Mutating a minibinder against an Xrcc1 N-terminal domain-containing protein

The target, a DNA-repair protein Xrcc1 N-terminal domain-containing protein from Sar: MPADLVSKKDGGRVLMVSSLDENHPGENIIDGSEHSYWISTGLYPQEILLQLSSPSKISSVKISTTNVKSVRVEACADDTPVNFKCLAEGSLDEKSGRLQLKELRCNDQGEPSAYVKVLILSGWHDFCSVHRVVIE

The starting design, a 90-residue minibinder: NNDVVDVDEIDEDEEDVAALARMVIRLAKRIKANQDEVIANPENAEKLNKLIAIISKVLRNPELPEDLRKELISYKKMAIHLFTEVVANQ

Computed backbone of the complex, before any changes:
Amino acid sequence: MPADLVSKKDGGRVLMVSSLDENHPGENIIDGSEHSYWISTGLYPQEILLQLSSPSKISSVKISTTNVKSVRVEACADDTPVNFKCLAEGSLDEKSGRLQLKELRCNDQGEPSAYVKVLILSGWHDFCSVHRVVIE
Amino acid sequence: NNDVVDVDEIDEDEEDVAALARMVIRLAKRIKANQDEVIANPENAEKLNKLIAIISKVLRNPELPEDLRKELISYKKMAIHLFTEVVANQ
Repeated sequence: MPADLVSKKDGGRVLMVSSLDENHPGENIIDGSEHSYWISTGLYPQEILLQLSSPSKISSVKISTTNVKSVRVEACADDTPVNFKCLAEGSLDEKSGRLQLKELRCNDQGEPSAYVKVLILSGWHDFCSVHRVVIE
Repeated sequence: NNDVVDVDEIDEDEEDVAALARMVIRLAKRIKANQDEVIANPENAEKLNKLIAIISKVLRNPELPEDLRKELISYKKMAIHLFTEVVANQ
């Protein structure tokens, strides 16, 4: 089974979120549960910056969300989280009463990545939530 | 046996924005009083999603009186959290 490269229990971290409700912090998206979540409190685009447990090549990013319309995944191989490159883009269908589940297949990478940025570019409402991010 | 989140009671075609806002606020107050019941029923996710859309539409109307605008902003936050909780528990 491929391991989740961003799992909190294995050393993954959420370094930054672009907006925050204190009752639903960014760390909820990598704790292994879809019952906890981060929820946006600002305008699109929304940004989630992740640190992988160790530098790795990325095959896919799986997300569980509400109200996301378009998303881009970027990654950075540098020791600091600068110079991001696009690995995947996708659109999510409106699910007016259910979680959206999306797998984004990532472009080939020349080097292992240390950081991943999930960019939520637009949504079906002026808010969104992210319940889980799995990076493989 | 009343439906707590009965979005059909809102006449979305009402041209008087204050009257529309008061219909929405009446429903939102009922939801606020019954939050545990609302969260327990998965069918409420789609209804709350519709309510959020209605509130957002009302808030975009520049003729909405300011006192009603402030109430609706607060109720929108409540509806968003309830929607997300219902969806998260599925």

The site consisted mostly of target loops, bearing Asp21, His24, His35, Tyr37, Ile39, Ser96 to Leu99 and His125 to Phe127, beside the strand residues Thr66 and Ser129. The binder met it with helices 2 and 3 and its C-terminal tail. All complexes were computer models, so the structures and outcomes are predictions rather than measurements.

1. Binding strength for the p.Ala88Val mutant was predicted to be far lower than for the starting design, the first working design. In helix 3, Ala88 had packed against target His35 and Tyr37. Valine kept His35 but lost Tyr37, and helix 2 lost its contacts with target His125. The branched side chain may have shifted the binder's seating.

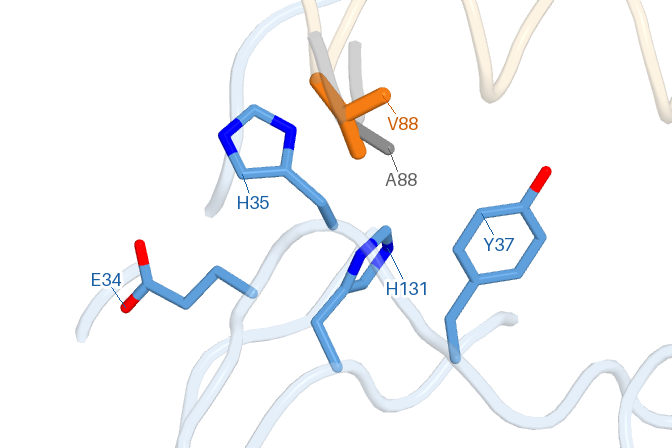
The p.Ala88Val mutation near target His35 and Tyr37, with the old side chain gray, the new one orange and target residues blue. Only one of the repeated predictions is pictured each time, with dashes for its possible hydrogen bonds; the text follows the consensus of the predictions, so the two can differ.

2. In the p.Thr84Tyr mutant, the modelled association was much weaker than in the working design. Thr84, in helix 3, had rested on target Tyr37. No reliable pose emerged with tyrosine, suggesting that a large, rigid ring did not fit there.

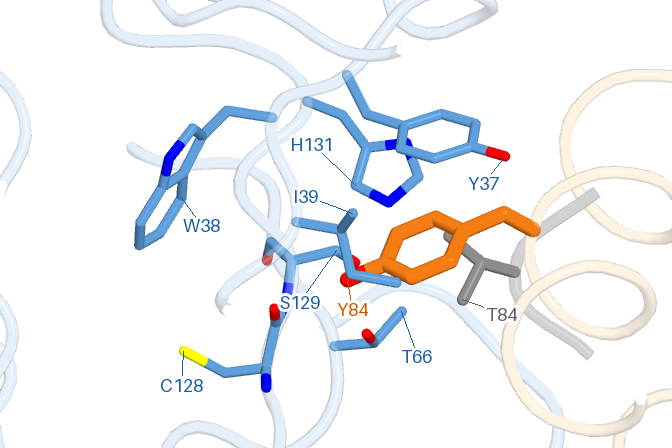
The p.Thr84Tyr mutation, overlaid on the earlier design's pose, near target Tyr37, Ile39 and Thr66.

3. With p.Glu46Thr, p.Ile80Leu, p.Phe83Tyr and p.Ala88Arg, predicted affinity sank far below the working design's. Glu46 had only grazed the target, but Ile80 and Phe83 had both packed against target Phe127, and Ala88 against His35 and Tyr37. The mutant could not be placed with confidence, and no single mutation could be blamed.

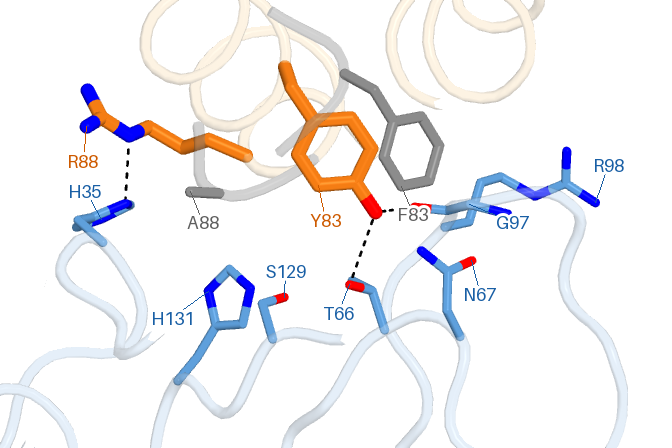
The p.Phe83Tyr and p.Ala88Arg mutations near target His35, Thr66 and Arg98.

4. Binding strength for the mutant combining p.Ala53Arg, p.His81Glu, p.Thr84Leu and p.Ala88Val was computed to be higher, and it became the working design. Leu84 extended threonine's contact with target Tyr37 to Thr66 and Ser129, plausibly filling space with a flexible nonpolar chain. Arg53 in helix 2 and Glu81 in helix 3 replaced residues that had hardly reached the target, hydrogen-bonding to the target's Trp124 backbone and His24, respectively. Binder Ser56 gained a hydrogen bond to target Asp126, and binder Lys77 a salt bridge to target Asp21. Credit belonged to the set, which carried Val88 forward although it had been unfavorable alone.

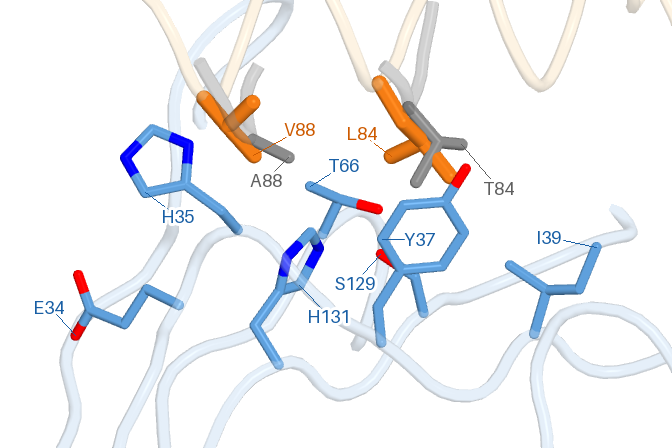
The p.Thr84Leu and p.Ala88Val mutations near target His35, Tyr37, Thr66 and Ser129.

5. In the mutant carrying p.Glu46Gln, p.Lys76Met, p.Val87Leu and p.Gln90Leu, the predicted association was much weaker. Gln46 still touched target Ser96, but uncharged Met76 gave up the salt bridge to target Asp126. Leu87 lost valine's contact with target Leu99, and Leu90, in the tail, lacked glutamine's hydrogen bond to the target's Gly97 backbone. These losses may have added up.

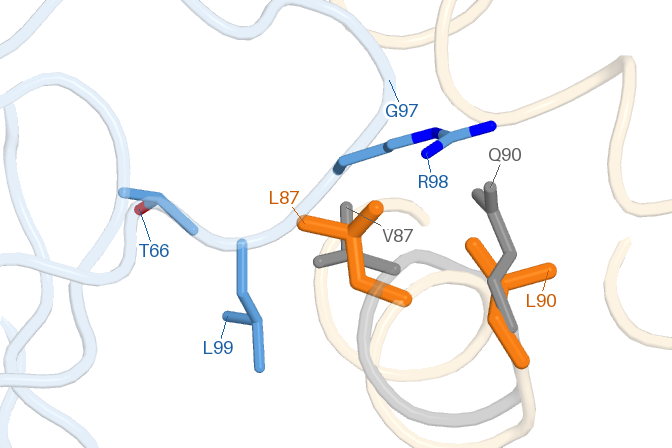
The p.Val87Leu and p.Gln90Leu mutations near target Gly97, Arg98 and Leu99.

6. With p.Ile80Phe, p.Glu81Asn, p.Leu84Arg and p.Gln90Phe, expected affinity fell far below the working design's. Ile80 had packed against target Ile39 and Phe127, Leu84 against Tyr37, Thr66 and Ser129, and the other two had supplied hydrogen bonds. No dependable pose remained. Added bulk and a buried charge along helix 3 were plausible causes, though neither was isolated.

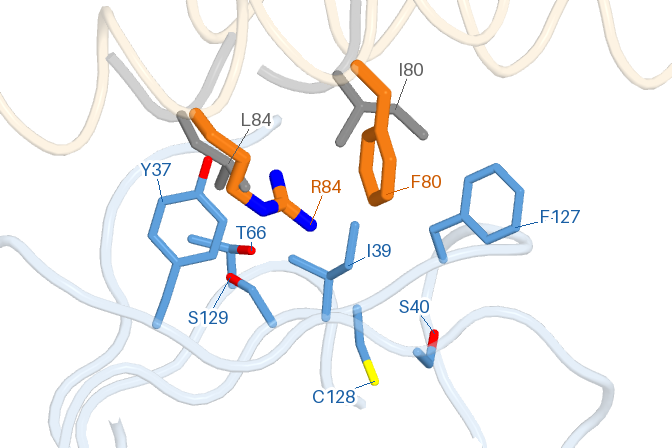
The p.Leu84Arg and p.Ile80Phe mutations near target Tyr37, Ile39 and Phe127.

7. Binding strength for the mutant with p.Asn49Lys, p.Ile52Arg, p.Phe83Val and p.Val88His appeared far lower in the predictions. Asn49 and Ile52 of helix 2 had met target His125, while Ile52 and Phe83 had packed against Phe127, and Val88 against His35. The model found no convincing placement, perhaps because two charges and a smaller side chain spoiled the packing around the target's aromatic rings.

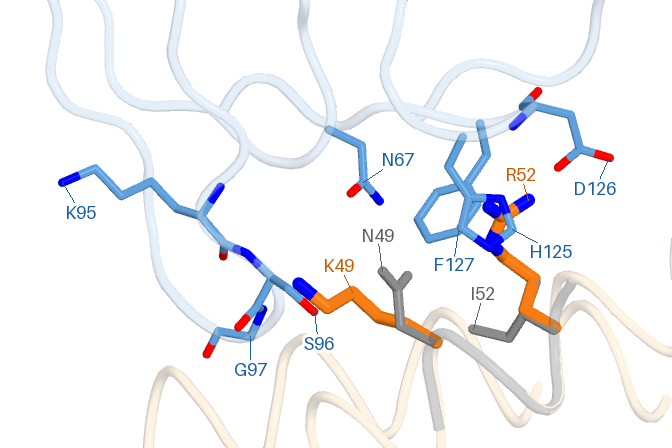
The p.Asn49Lys and p.Ile52Arg mutations, overlaid on the earlier design's pose, near target Ser96, His125 and Phe127.

8. In the p.Ile80Tyr mutant, the computed association was much weaker. Tyrosine kept isoleucine's packing on target Ile39 and Phe127 and added hydrogen bonds to Thr66, Asn67 and the Ser129 backbone. However, binder Ile52 came off target Phe127, and Asn49 and Arg53 each lost a hydrogen bond. The larger ring apparently gained local contacts at the expense of helix 2.

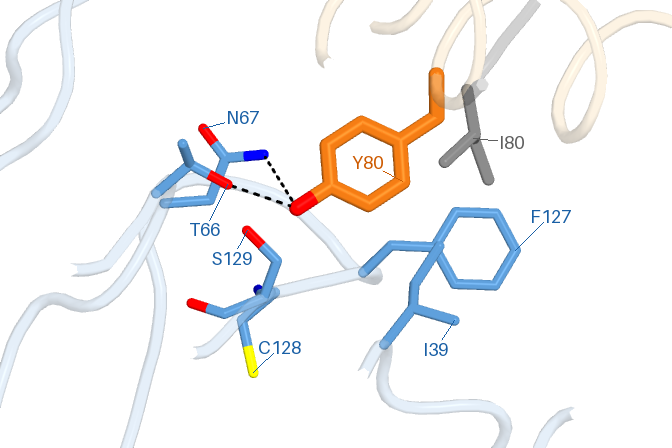
The p.Ile80Tyr mutation near target Ile39, Thr66, Asn67, Phe127 and Ser129.

9. With p.Glu46Gln, p.Lys77Glu, p.Glu81Phe and p.Phe83Ile, predicted affinity dropped far below the working design's. Gln46 added a backbone hydrogen bond with target Ser96, but Glu77 and Phe81 lost the links to target Asp21 and His24. Ile83 kept target Phe127 but no longer reached Thr66. Reversing a charge that had paired with an aspartate probably contributed.

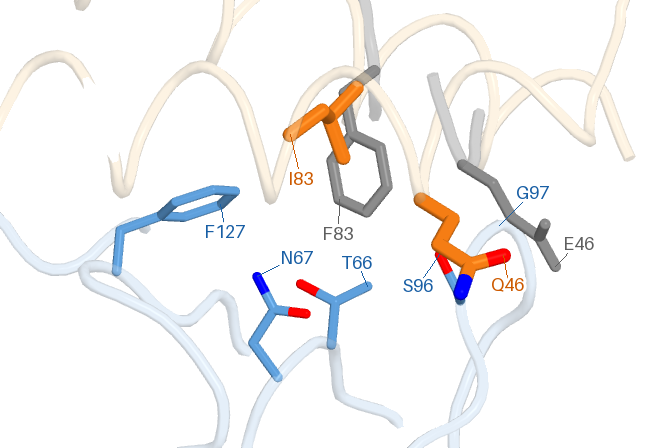
The p.Phe83Ile and p.Glu46Gln mutations near target Thr66, Ser96 and Phe127.

10. Binding strength for the p.Ile52Glu mutant was modelled as far lower. Isoleucine had packed against target His125 and Phe127. Glutamate still touched Phe127 and hydrogen-bonded to His125, but brought a negative charge close to Asp126. Repulsion and the cost of shielding a carboxylate from water likely outweighed the new bond.

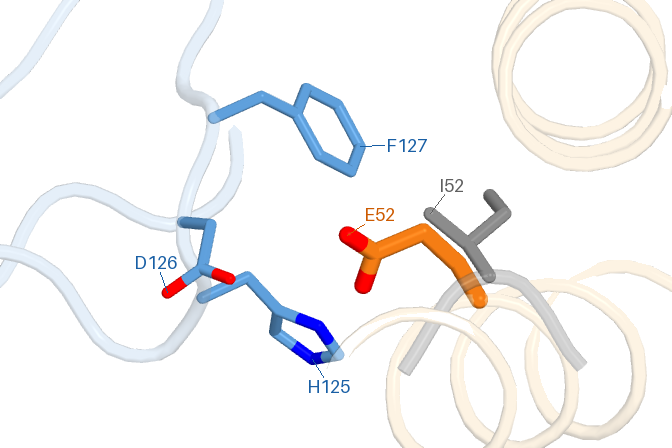
The p.Ile52Glu mutation near target His125, Asp126 and Phe127.

11. In the p.Glu46Leu mutant, the predicted association was about as strong as in the working design, which was retained. Both side chains packed against target Ser96, so this helix 2 position seemed not to need its charge.

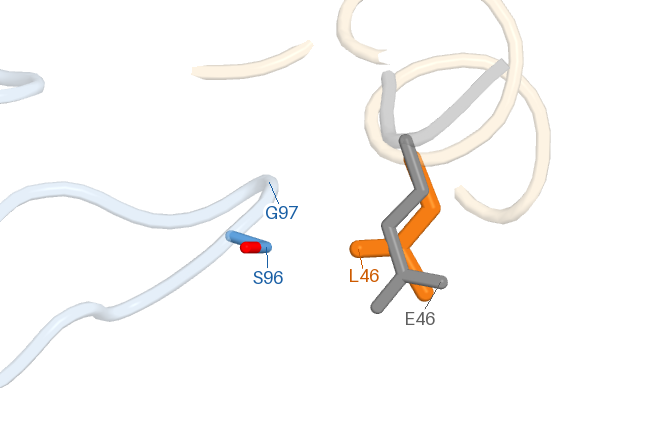
The p.Glu46Leu mutation near target Ser96 and Gly97.

12. With p.Arg60Asp, expected affinity stayed roughly level, and the mutation was not adopted. Arg60 of helix 2 had only brushed target Asp126, and aspartate made no lasting contact. This charge reversal was probably too peripheral to matter.

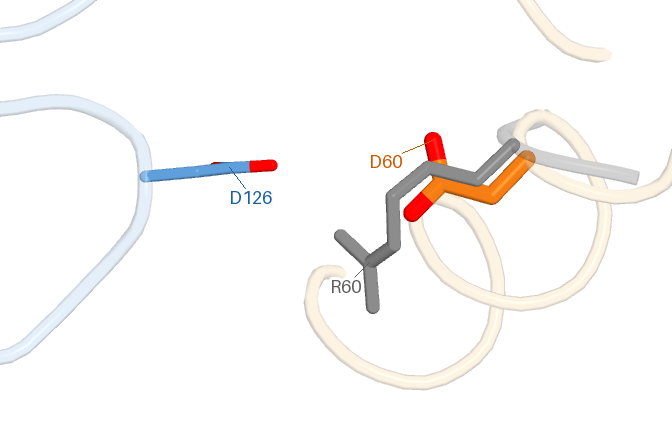
The p.Arg60Asp mutation near target Asp126.

13. Binding strength for the p.Glu81Arg mutant was predicted to be lower. Glu81 had sat near the like-charged target Asp21, so arginine might have seemed a natural partner. Yet it made no stable contact, and both the hydrogen bond to target His24 and binder Lys77's salt bridge to Asp21 disappeared. Glutamate may have helped position that lysine, one helical turn away.

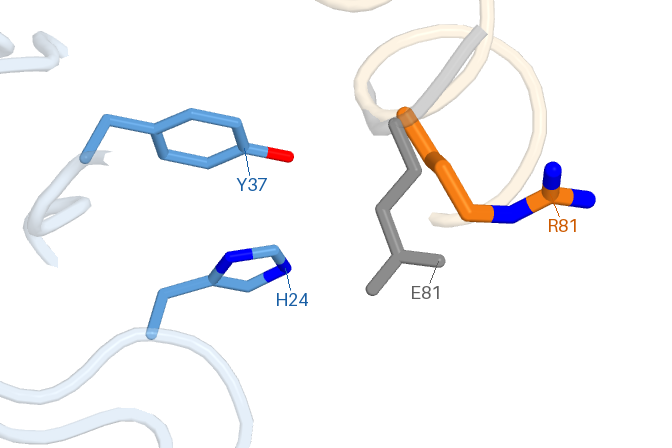
The p.Glu81Arg mutation near target His24 and Tyr37.

14. In the p.Gln90Glu mutant, the modelled association was weaker. Gln90 had hydrogen-bonded to the target's Gly97 backbone, whereas glutamate did not stay in contact, possibly because it lacks the amide's hydrogen-bond donor. Binder Lys77 also lost its salt bridge, for no evident reason.

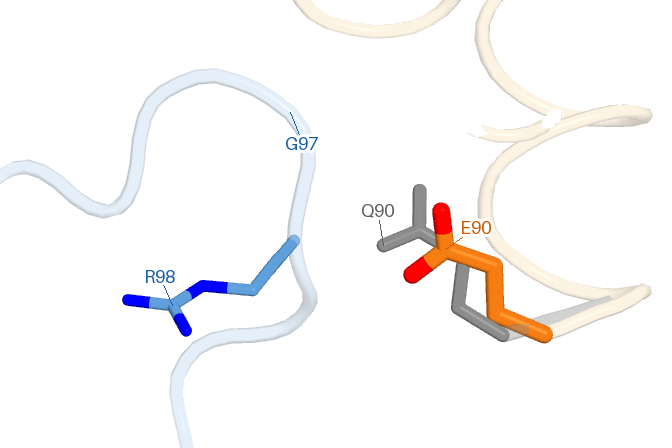
The p.Gln90Glu mutation near target Gly97 and Arg98.

15. With p.Asn49Leu, predicted affinity rose, and this mutant became the working design. Asn49 had made a backbone hydrogen bond with target His125, while leucine packed against Ser96, His125 and Phe127. Nonpolar coverage of this patch apparently outweighed the loss of that bond and of several contacts from binder Ile52 and Arg53.

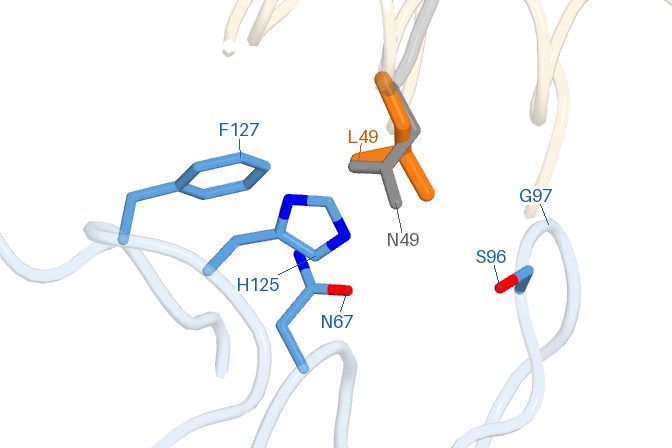
The p.Asn49Leu mutation near target Ser96, His125 and Phe127.

16. Binding strength for the p.Leu49Phe mutant was computed to be lower. Phenylalanine kept target Ser96 and His125 and restored hydrogen bonds from helix 2, but missed Phe127. In helix 3, Leu84 lost target Ile39, and Val88 its backbone hydrogen bond with His35. The ring probably fitted less well than leucine and displaced the binder.

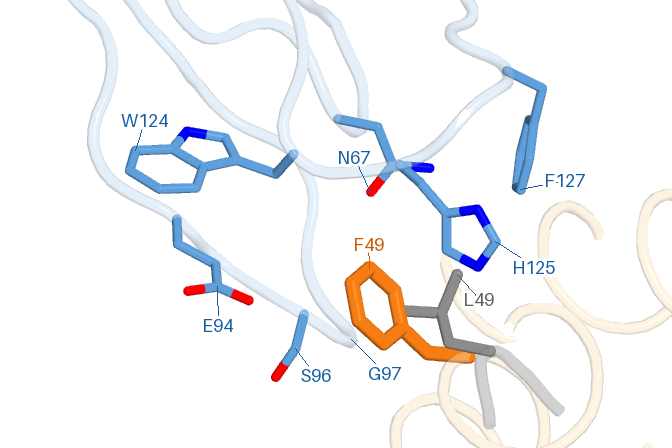
The p.Leu49Phe mutation near target Ser96, His125 and Phe127.

The best design was mutant 15, which carried p.Asn49Leu, p.Ala53Arg, p.His81Glu, p.Thr84Leu and p.Ala88Val. It had a confidently modelled interface and was predicted to bind better than the starting design.

Its sequence: NNDVVDVDEIDEDEEDVAALARMVIRLAKRIKANQDEVIANPENAEKLLKLIRIISKVLRNPELPEDLRKELISYKKMAIELFLEVVVNQ

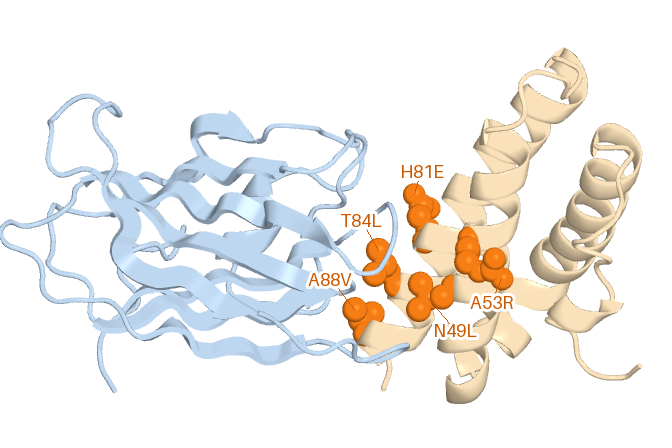
The final complex, with the target pale blue, the binder pale orange and side chains that differ from the start as orange spheres.

For this target, the predictions favored a closely fitted nonpolar core. Binder Leu49, Ile52, Ile80 and Phe83 surrounded target Phe127, and Leu84 spanned target Tyr37, Ile39, Thr66 and Ser129. Binder Val87 covered target Gly97 to Leu99, and Val88 met His35 and Tyr37, although that valine was supported only in combination.

Around the core, the favored design paired binder Lys76 and Lys77 with target Asp126 and Asp21, and hydrogen-bonded Ser56 to Asp126 and Gln90 to the Gly97 backbone. Binder positions 46 and 60 tolerated the single changes tried. The predictions argued against aromatic rings at binder positions 49, 80 and 84, glutamate at 52 or 90, and arginine at 81. Extra hydrogen bonds did not appear to compensate for disturbed core packing.